# Side-chain replacements in a minibinder against a DUF402 protein

The target, a DUF402 domain-containing protein from Actinomycetes: MTRWFRTYWDEEDIWFYFEVDADGWVNRQVELRGPDGIPIVAASLTEWQQAQAAGRLSQYEATYGLTAESPVQEWDGYEPHALTAAEFEDVWNRARRHLRSNH

The starting binder, 81 residues long: MEEKQRELAERLTMLLRGLAMPFLPSSIGLFAAALRERVRAGRPLTPEEVLRIASEVDPEFREIFERRRDRFDQIFRDVLR

Predicted complex (target, then binder):
């Protein structure tokens, strides 16, 4: 079952937002930095793979970033805060609009 | 020039974060800060210097970059183009 959560990384003042599949792999990832929550990452694994296959990975990563490359079961030292699908989707859409407009 | 160096630091930190995520330790923050300080000081980020900084923070970080040297090197080519 797909699930959504966010976690805070205080060293860089980044809120991570994750969409995770049943096997623990990240499908979509958003990163918001600073007190104003400026999007710096809004990447989809599917899009990342498509960009890689098309030879445009660097352009994709420069615009949207990348997703974590390990399943969440392997993660340590974080405190997840559950989100609804709708909450994640709202953050995703805002971040994507911002990154498309500013890149 | 300084803008490209800041972008380089961001991209390298992002790559390390994505590759090392199960180990999201404060040391990734130390790596990011070290790159930012070098840029602030007007000193260019070269592959050799970035790998040296990574190793000083945590030898595993250098090894992570070396295992994915293809992506590491590509960031330099793309940003400094």
């Amino acid at each position: 079952m797909t699930r959504w959560f966010r976690t805070y990384w205080d060293e860089e003042d980044i809120w991570f937002y994750f969409e995770v599949d049943a096997d623990g792999w990240v499908n979509r990832q958003v990163e918001l930095r600073g007190p104003d929550g400026i999007p710096i990452v809004a990447a989809s694994l599917t899009e990342w793979q498509q960009a890689q296959a098309a030879g445009r990975l660097s352009q994709y990563e420069a615009t949207y970033g990348l997703t974590a490359e390990s399943p969440v079961q392997e993660w340590d030292g974080y405190e997840p805060h559950a989100l609804t699908a709708a909450e994640f989707e709202d953050v995703w859409n805002r971040a994507r609009r911002h990154l498309r407009s500013n890149h | 020039m300084e803008e490209k160096q800041r972008e380089l630091a961001e991209r390298l930190t992002m790559l390390l974060r994505g590759l090392a995520m199960p180990f999201l330790p404060s040391s990734i923050g130390l790596f990011a800060a070290a790159l930012r300080e070098r840029v602030r000081a007007g000193r260019p980020l070269t592959p050799e210097e970035v790998l040296r900084i990574a190793s000083e923070v945590d030898p595993e970080f250098r090894e992570i970059f070396e295992r994915r040297r293809d992506r590491f090197d590509q960031i330099f080519r793309d940003v400094l183009r």

The target site has an aromatic patch, formed by strand residues W9, F16 and F18 and loop residues W75 and Y78. Acidic residues lie around it, including E12, E31, E61 and E69. The binder meets this surface mainly with its first, second and fifth helices and the loop after helix 1.

All structures and binding effects here are computed predictions, not experimental findings. Each mutant is compared with the parent sequence, the best design up to that point.

## R17F

Q: Is it true that R17F leaves predicted binding unaffected?

A: No, it drops. Binder R17, in helix 1, rests against target W9 and F16 and forms a salt bridge with E31. Phenylalanine might suit the aromatic neighbours but cannot pair with the acid, a plausible reason for the loss. The mutant has no reliable placement on the target.

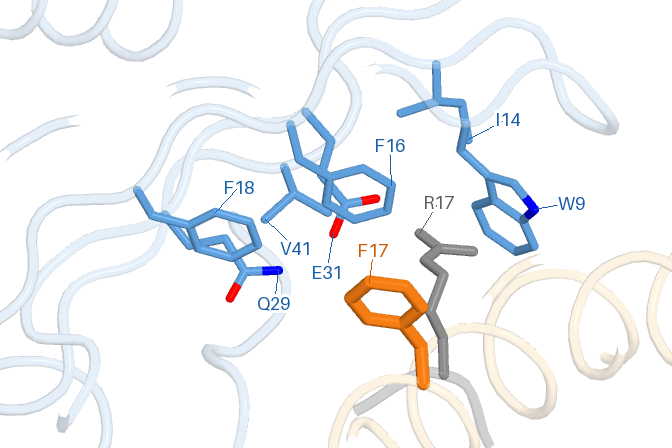
R17F near target W9, F16 and E31, with the old side chain gray, the new one orange and target residues blue. In every panel, a dashed line is a polar contact in that particular model; the text counts only contacts that most of the models share.

## R71E

Q: Were the binder to carry R71E, how would it fare?

A: Likely far worse than the parent sequence. Binder R71, in helix 5, leans on target W48 and bridges E61 and E69. Glutamate probably turns that attraction into repulsion, and no dependable complex emerges.

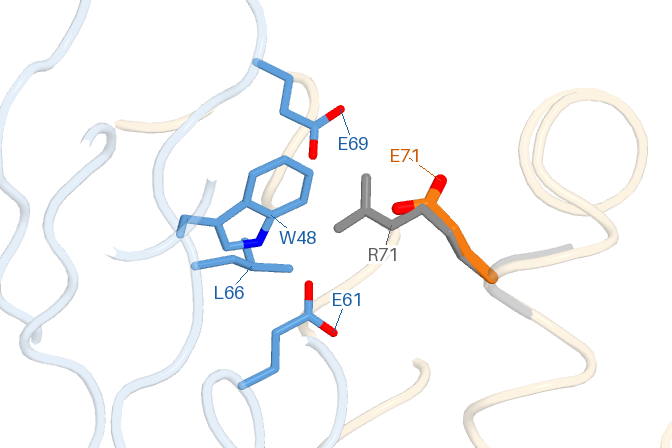
R71E, laid onto the earlier design's pose, with target W48, E61 and E69.

## M21P/P25K

Q: Is M21P/P25K tolerated without loss of predicted affinity?

A: Yes, and it even improves. In the binder's loop, P21 keeps the contact methionine makes with target W75. P25 only grazes target W9, and K25 finds no lasting partner, but binder F23 now settles against W9. The loop may have rearranged, though neither replacement can take the credit alone. This mutant becomes the parent sequence.

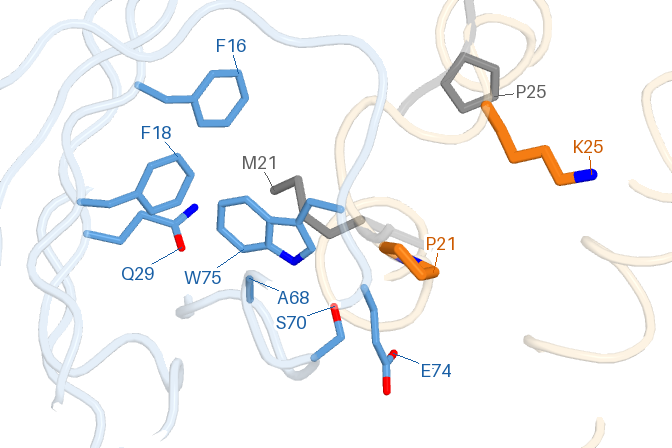
M21P/P25K, with target F16, F18, A68 and W75.

## R11V

Q: Is it true that R11V makes no difference to modelled binding?

A: No, it falls sharply. Binder R11, in helix 1, pairs with target E61 and lies against A62. Valine lacks both the charge and the reach, which probably explains the loss. Where the mutant would sit is uncertain.

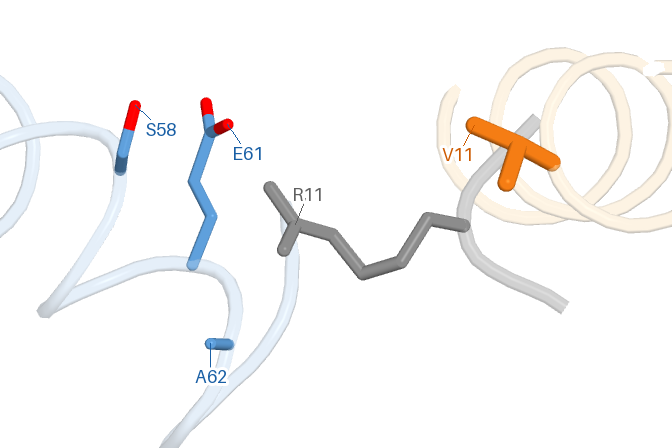
R11V beside target S58, E61 and A62.

## R17Q/D78E

Q: How would a binder carrying R17Q/D78E compare with the parent sequence?

A: Likely much worse, with no trustworthy pose. Glutamine at binder position 17 is polar but cannot form a salt bridge with target E31. Binder D78, in helix 5, hydrogen-bonds to target S58, and a longer acid may fit differently. Either replacement could contribute.

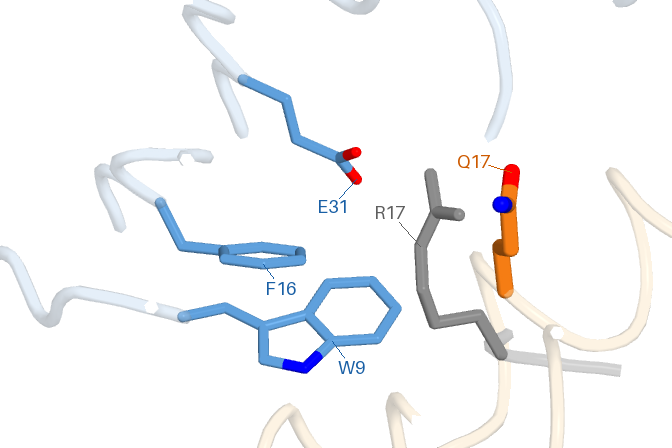
R17Q with target W9, F16 and E31.

## L15W/R17I

Q: Is L15W/R17I tolerated in the predictions?

A: No, much of the computed affinity is lost, and the pose is unresolved. Binder L15, in helix 1, only brushes target L66, and tryptophan adds considerable bulk there. Isoleucine, like phenylalanine and glutamine, removes the charge facing target E31. That common thread suggests arginine matters, although only R17F tests it alone.

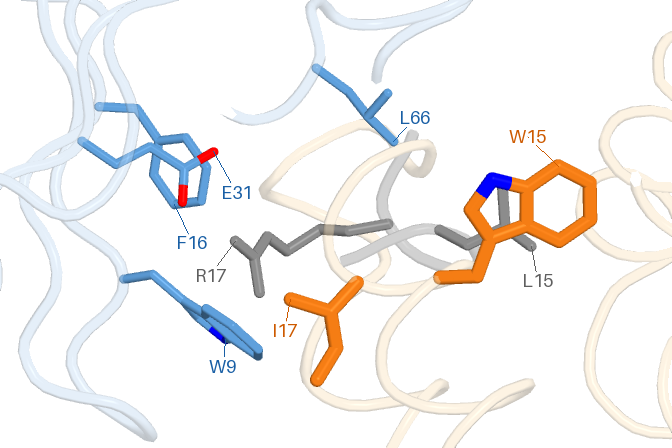
L15W/R17I with target W9, F16, E31 and L66.

## P22M/R71K

Q: Is it true that P22M/R71K leaves expected binding unchanged?

A: No, it drops steeply, and no firm placement is found. Binder P22 sits against target W75, and methionine would loosen the loop. K71 keeps the positive charge but lacks arginine's broad guanidinium group for spanning target E61 and E69. The pair cannot tell us whether lysine alone would serve.

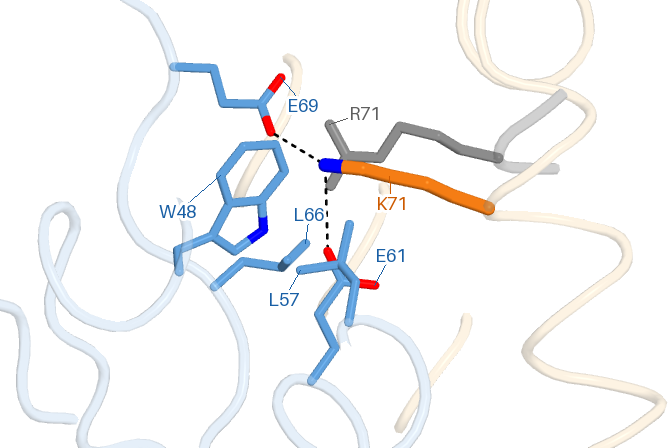
R71K among target W48, E61 and E69.

## E10M/R36L

Q: Were the binder to carry E10M/R36L, how would it do?

A: Likely far worse, without a credible pose. Binder E10, in helix 1, pairs with target R33, and binder R36, in helix 2, with target E12. Hydrophobic side chains can form neither salt bridge, so probably at least one of these links matters.

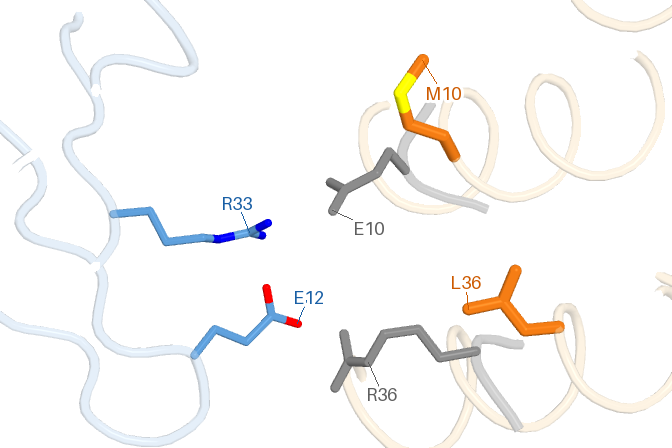
E10M/R36L with target E12 and R33.

## A20G/P21V

Q: Can the binder take A20G/P21V without losing predicted affinity?

A: No, affinity declines. Binder position 20, at the end of helix 1, only skims target S70 as either alanine or glycine. V21 does not sustain proline's contact with target W75. Both replacements could also make this turn more flexible.

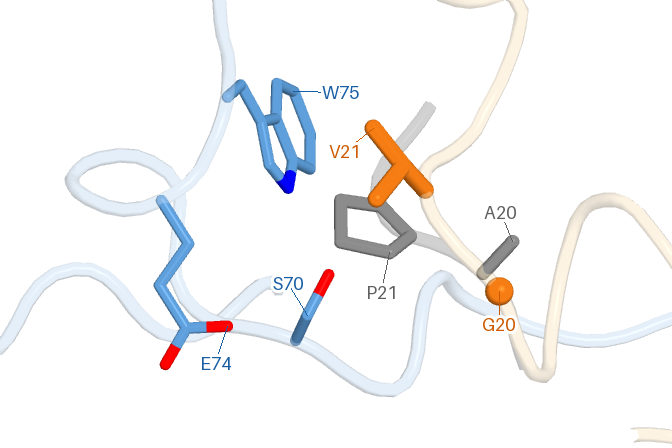
A20G/P21V near target S70, E74 and W75.

## M14A/P21R

Q: Is it true that M14A/P21R has no effect on computed binding?

A: No, it falls heavily, and the pose is in doubt. Binder M14, in helix 1, covers target V41, G65 and L66, which alanine is probably too short to do. R21 puts a charge where proline meets target W75. Their separate effects are unknown.

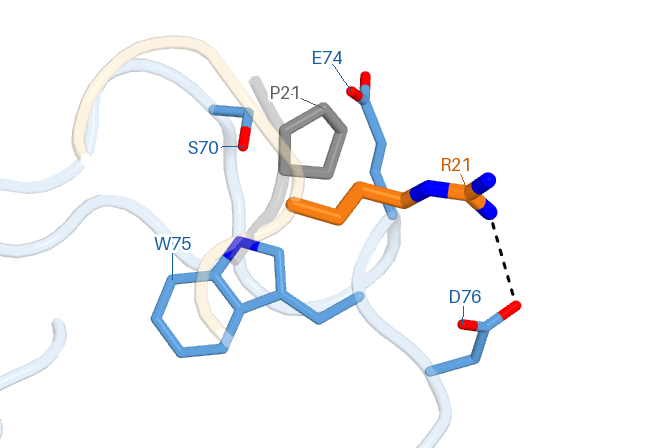
P21R near target E74, W75 and D76.

## P21V

Q: How would the binder fare with P21V alone?

A: Likely worse than the parent sequence, so the earlier decline need not involve A20G. This time V21 does touch target W75, and binder S26 gains contact with target E11. These contacts do not explain the drop, though a branched side chain may suit the loop's shape poorly.

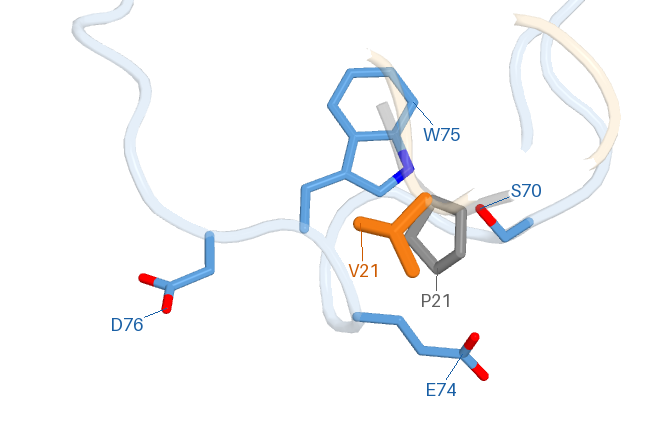
P21V with target S70, E74 and W75.

## R11G/L19R

Q: Is R11G/L19R tolerated without a cost in modelled affinity?

A: No, the cost is large, and no reliable complex forms. Glycine removes binder R11's salt bridge to target E61 and may weaken helix 1. Binder L19 lightly touches target E69, so arginine might seem a natural partner, but any benefit fails to rescue the pair.

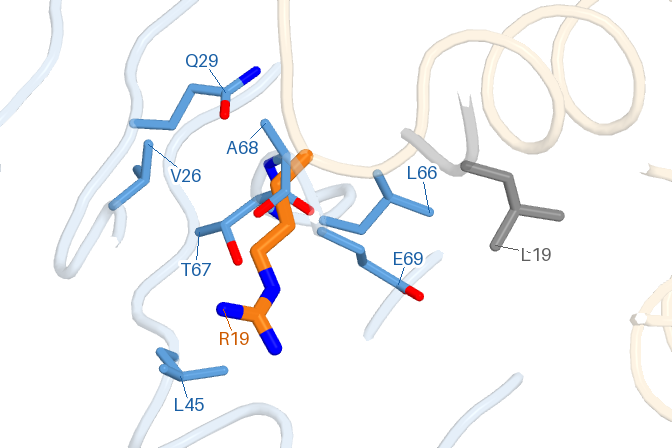
L19R, laid onto the earlier design's pose, near target L66, A68 and E69.

## G18A/L24G

Q: Is it true that G18A/L24G leaves predicted binding where it is?

A: No, it rises. Binder A18 keeps glycine's backbone hydrogen bond to target E69 and adds contact with L66, which binder M14 gives up. In the loop, L24 hardly reaches target D76, whereas G24 makes a backbone-to-backbone hydrogen bond with it. Alanine may steady helix 1 while glycine lets the loop turn closer, but their shares are unknown. Both pass into the parent sequence.

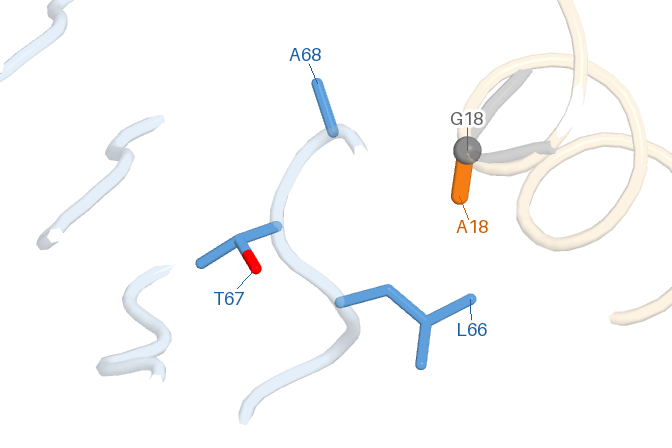
G18A beside target L66, T67 and A68.

## P22G/D78E

Q: Were the binder to carry P22G/D78E, how would it compare?

A: Likely far worse. Binder G22 retains little of proline's contact with target W75, and E78 touches target S58 without aspartate's hydrogen bond. Binder Q74 bonds to S58 instead, and R17 gains contact with target W9, evidently without compensating. A floppier loop, the longer acid or both may be responsible.

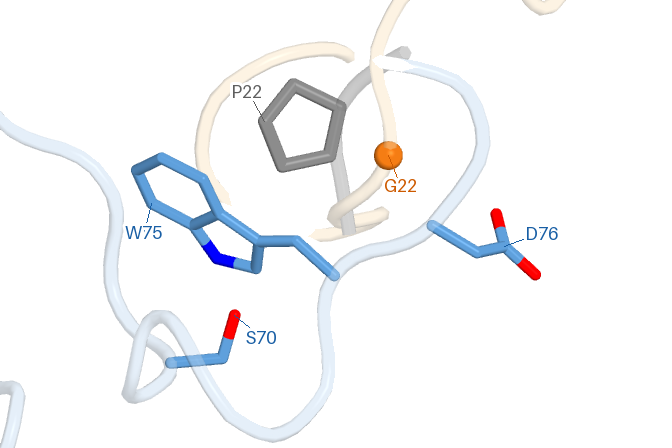
P22G near target S70, W75 and D76.

## P21M

Q: Is P21M, a return to the starting residue, tolerated without loss of predicted affinity?

A: Yes, and affinity even improves. In the current parent sequence, binder P21 only grazes target S70, E74 and W75. Methionine nestles among target F18, A68 and W75, apparently filling a hydrophobic recess. The earlier gain from M21P/P25K may therefore owe more to K25, or the preference may have shifted with G18A/L24G. M21 is carried forward.

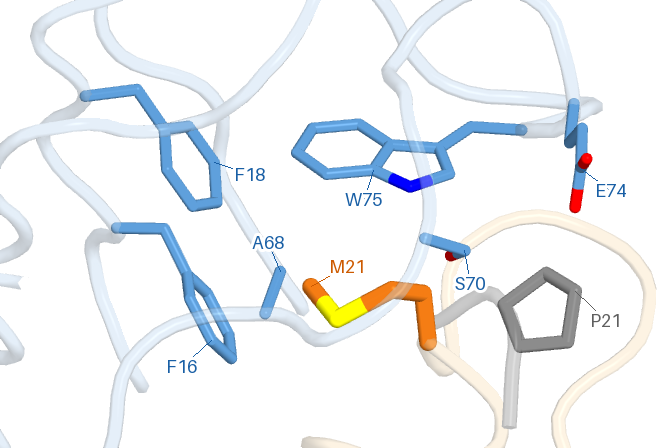
P21M with target F18, A68 and W75.

## P22M/F23N

Q: Is it true that P22M/F23N leaves expected binding intact?

A: No, it drops greatly. In the parent sequence, binder P22 now lies on target W9 and F16, while F23 sits among T7, W9, F16, F18, W75 and Y78. In the mutant, M22 takes over much of that site, and N23 hydrogen-bonds to the backbone of target E74 and D76.

Binder M14, R17 and K25 gain contacts, but G24 loses its bond to target D76. A flexible methionine is probably a poor substitute for the aromatic ring, though neither replacement is tested alone.

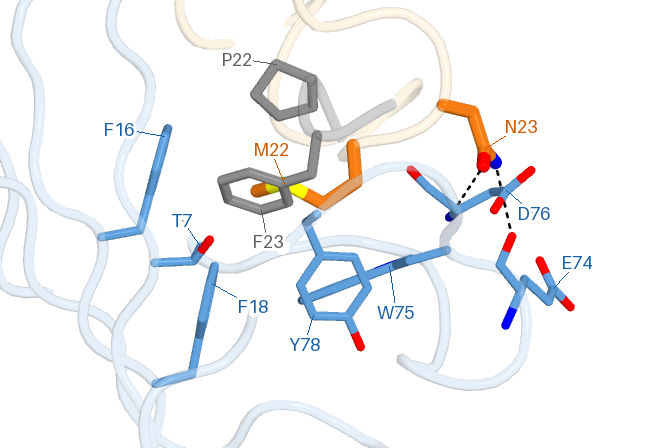
P22M/F23N, with the old binder laid onto the new pose, among target F16, F18, W75 and Y78.

## The resulting design

The best design carries G18A/L24G/P25K, has a confidently modelled interface and is predicted to bind far better than the start.

Its sequence: MEEKQRELAERLTMLLRALAMPFGKSSIGLFAAALRERVRAGRPLTPEEVLRIASEVDPEFREIFERRRDRFDQIFRDVLR

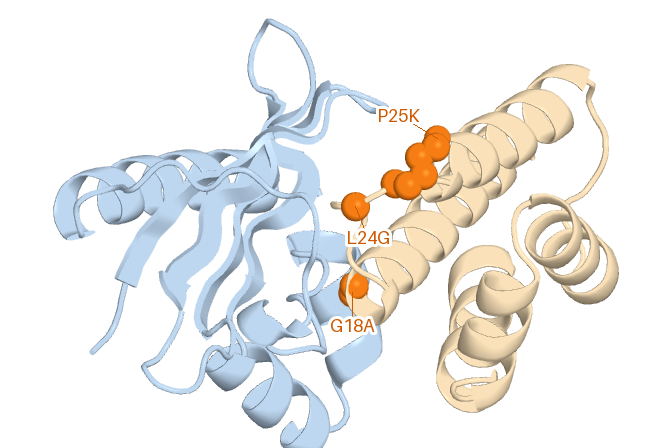
The final complex, with the target pale blue, the binder pale orange and side chains that differ from the start as orange spheres.

## What this target wants

The predictions favor a hydrophobic binder loop on the target's aromatic patch: a long, flexible M21 against F18, A68 and W75, a rigid P22 over W9 and F16, and an aromatic F23 in the middle. They also favor a small A18 against target L66 together with G24, whose backbone reaches target D76. K25 accompanies a gain but has no clear role at the interface.

Around this core, they favor binder arginines facing target acids: R11 with E61, R17 with E31, and R71 with E61 and E69. Each has direct support from a single replacement. The evidence for binder E10 with target R33, R36 with target E12, M14 on target V41, and D78 with target S58 comes from paired replacements and is less certain.

The predictions argue against neutralizing or reversing those charges and against valine at binder position 21. More tentatively, they discourage shortening M14, lengthening D78, replacing P22 or making position 23 polar.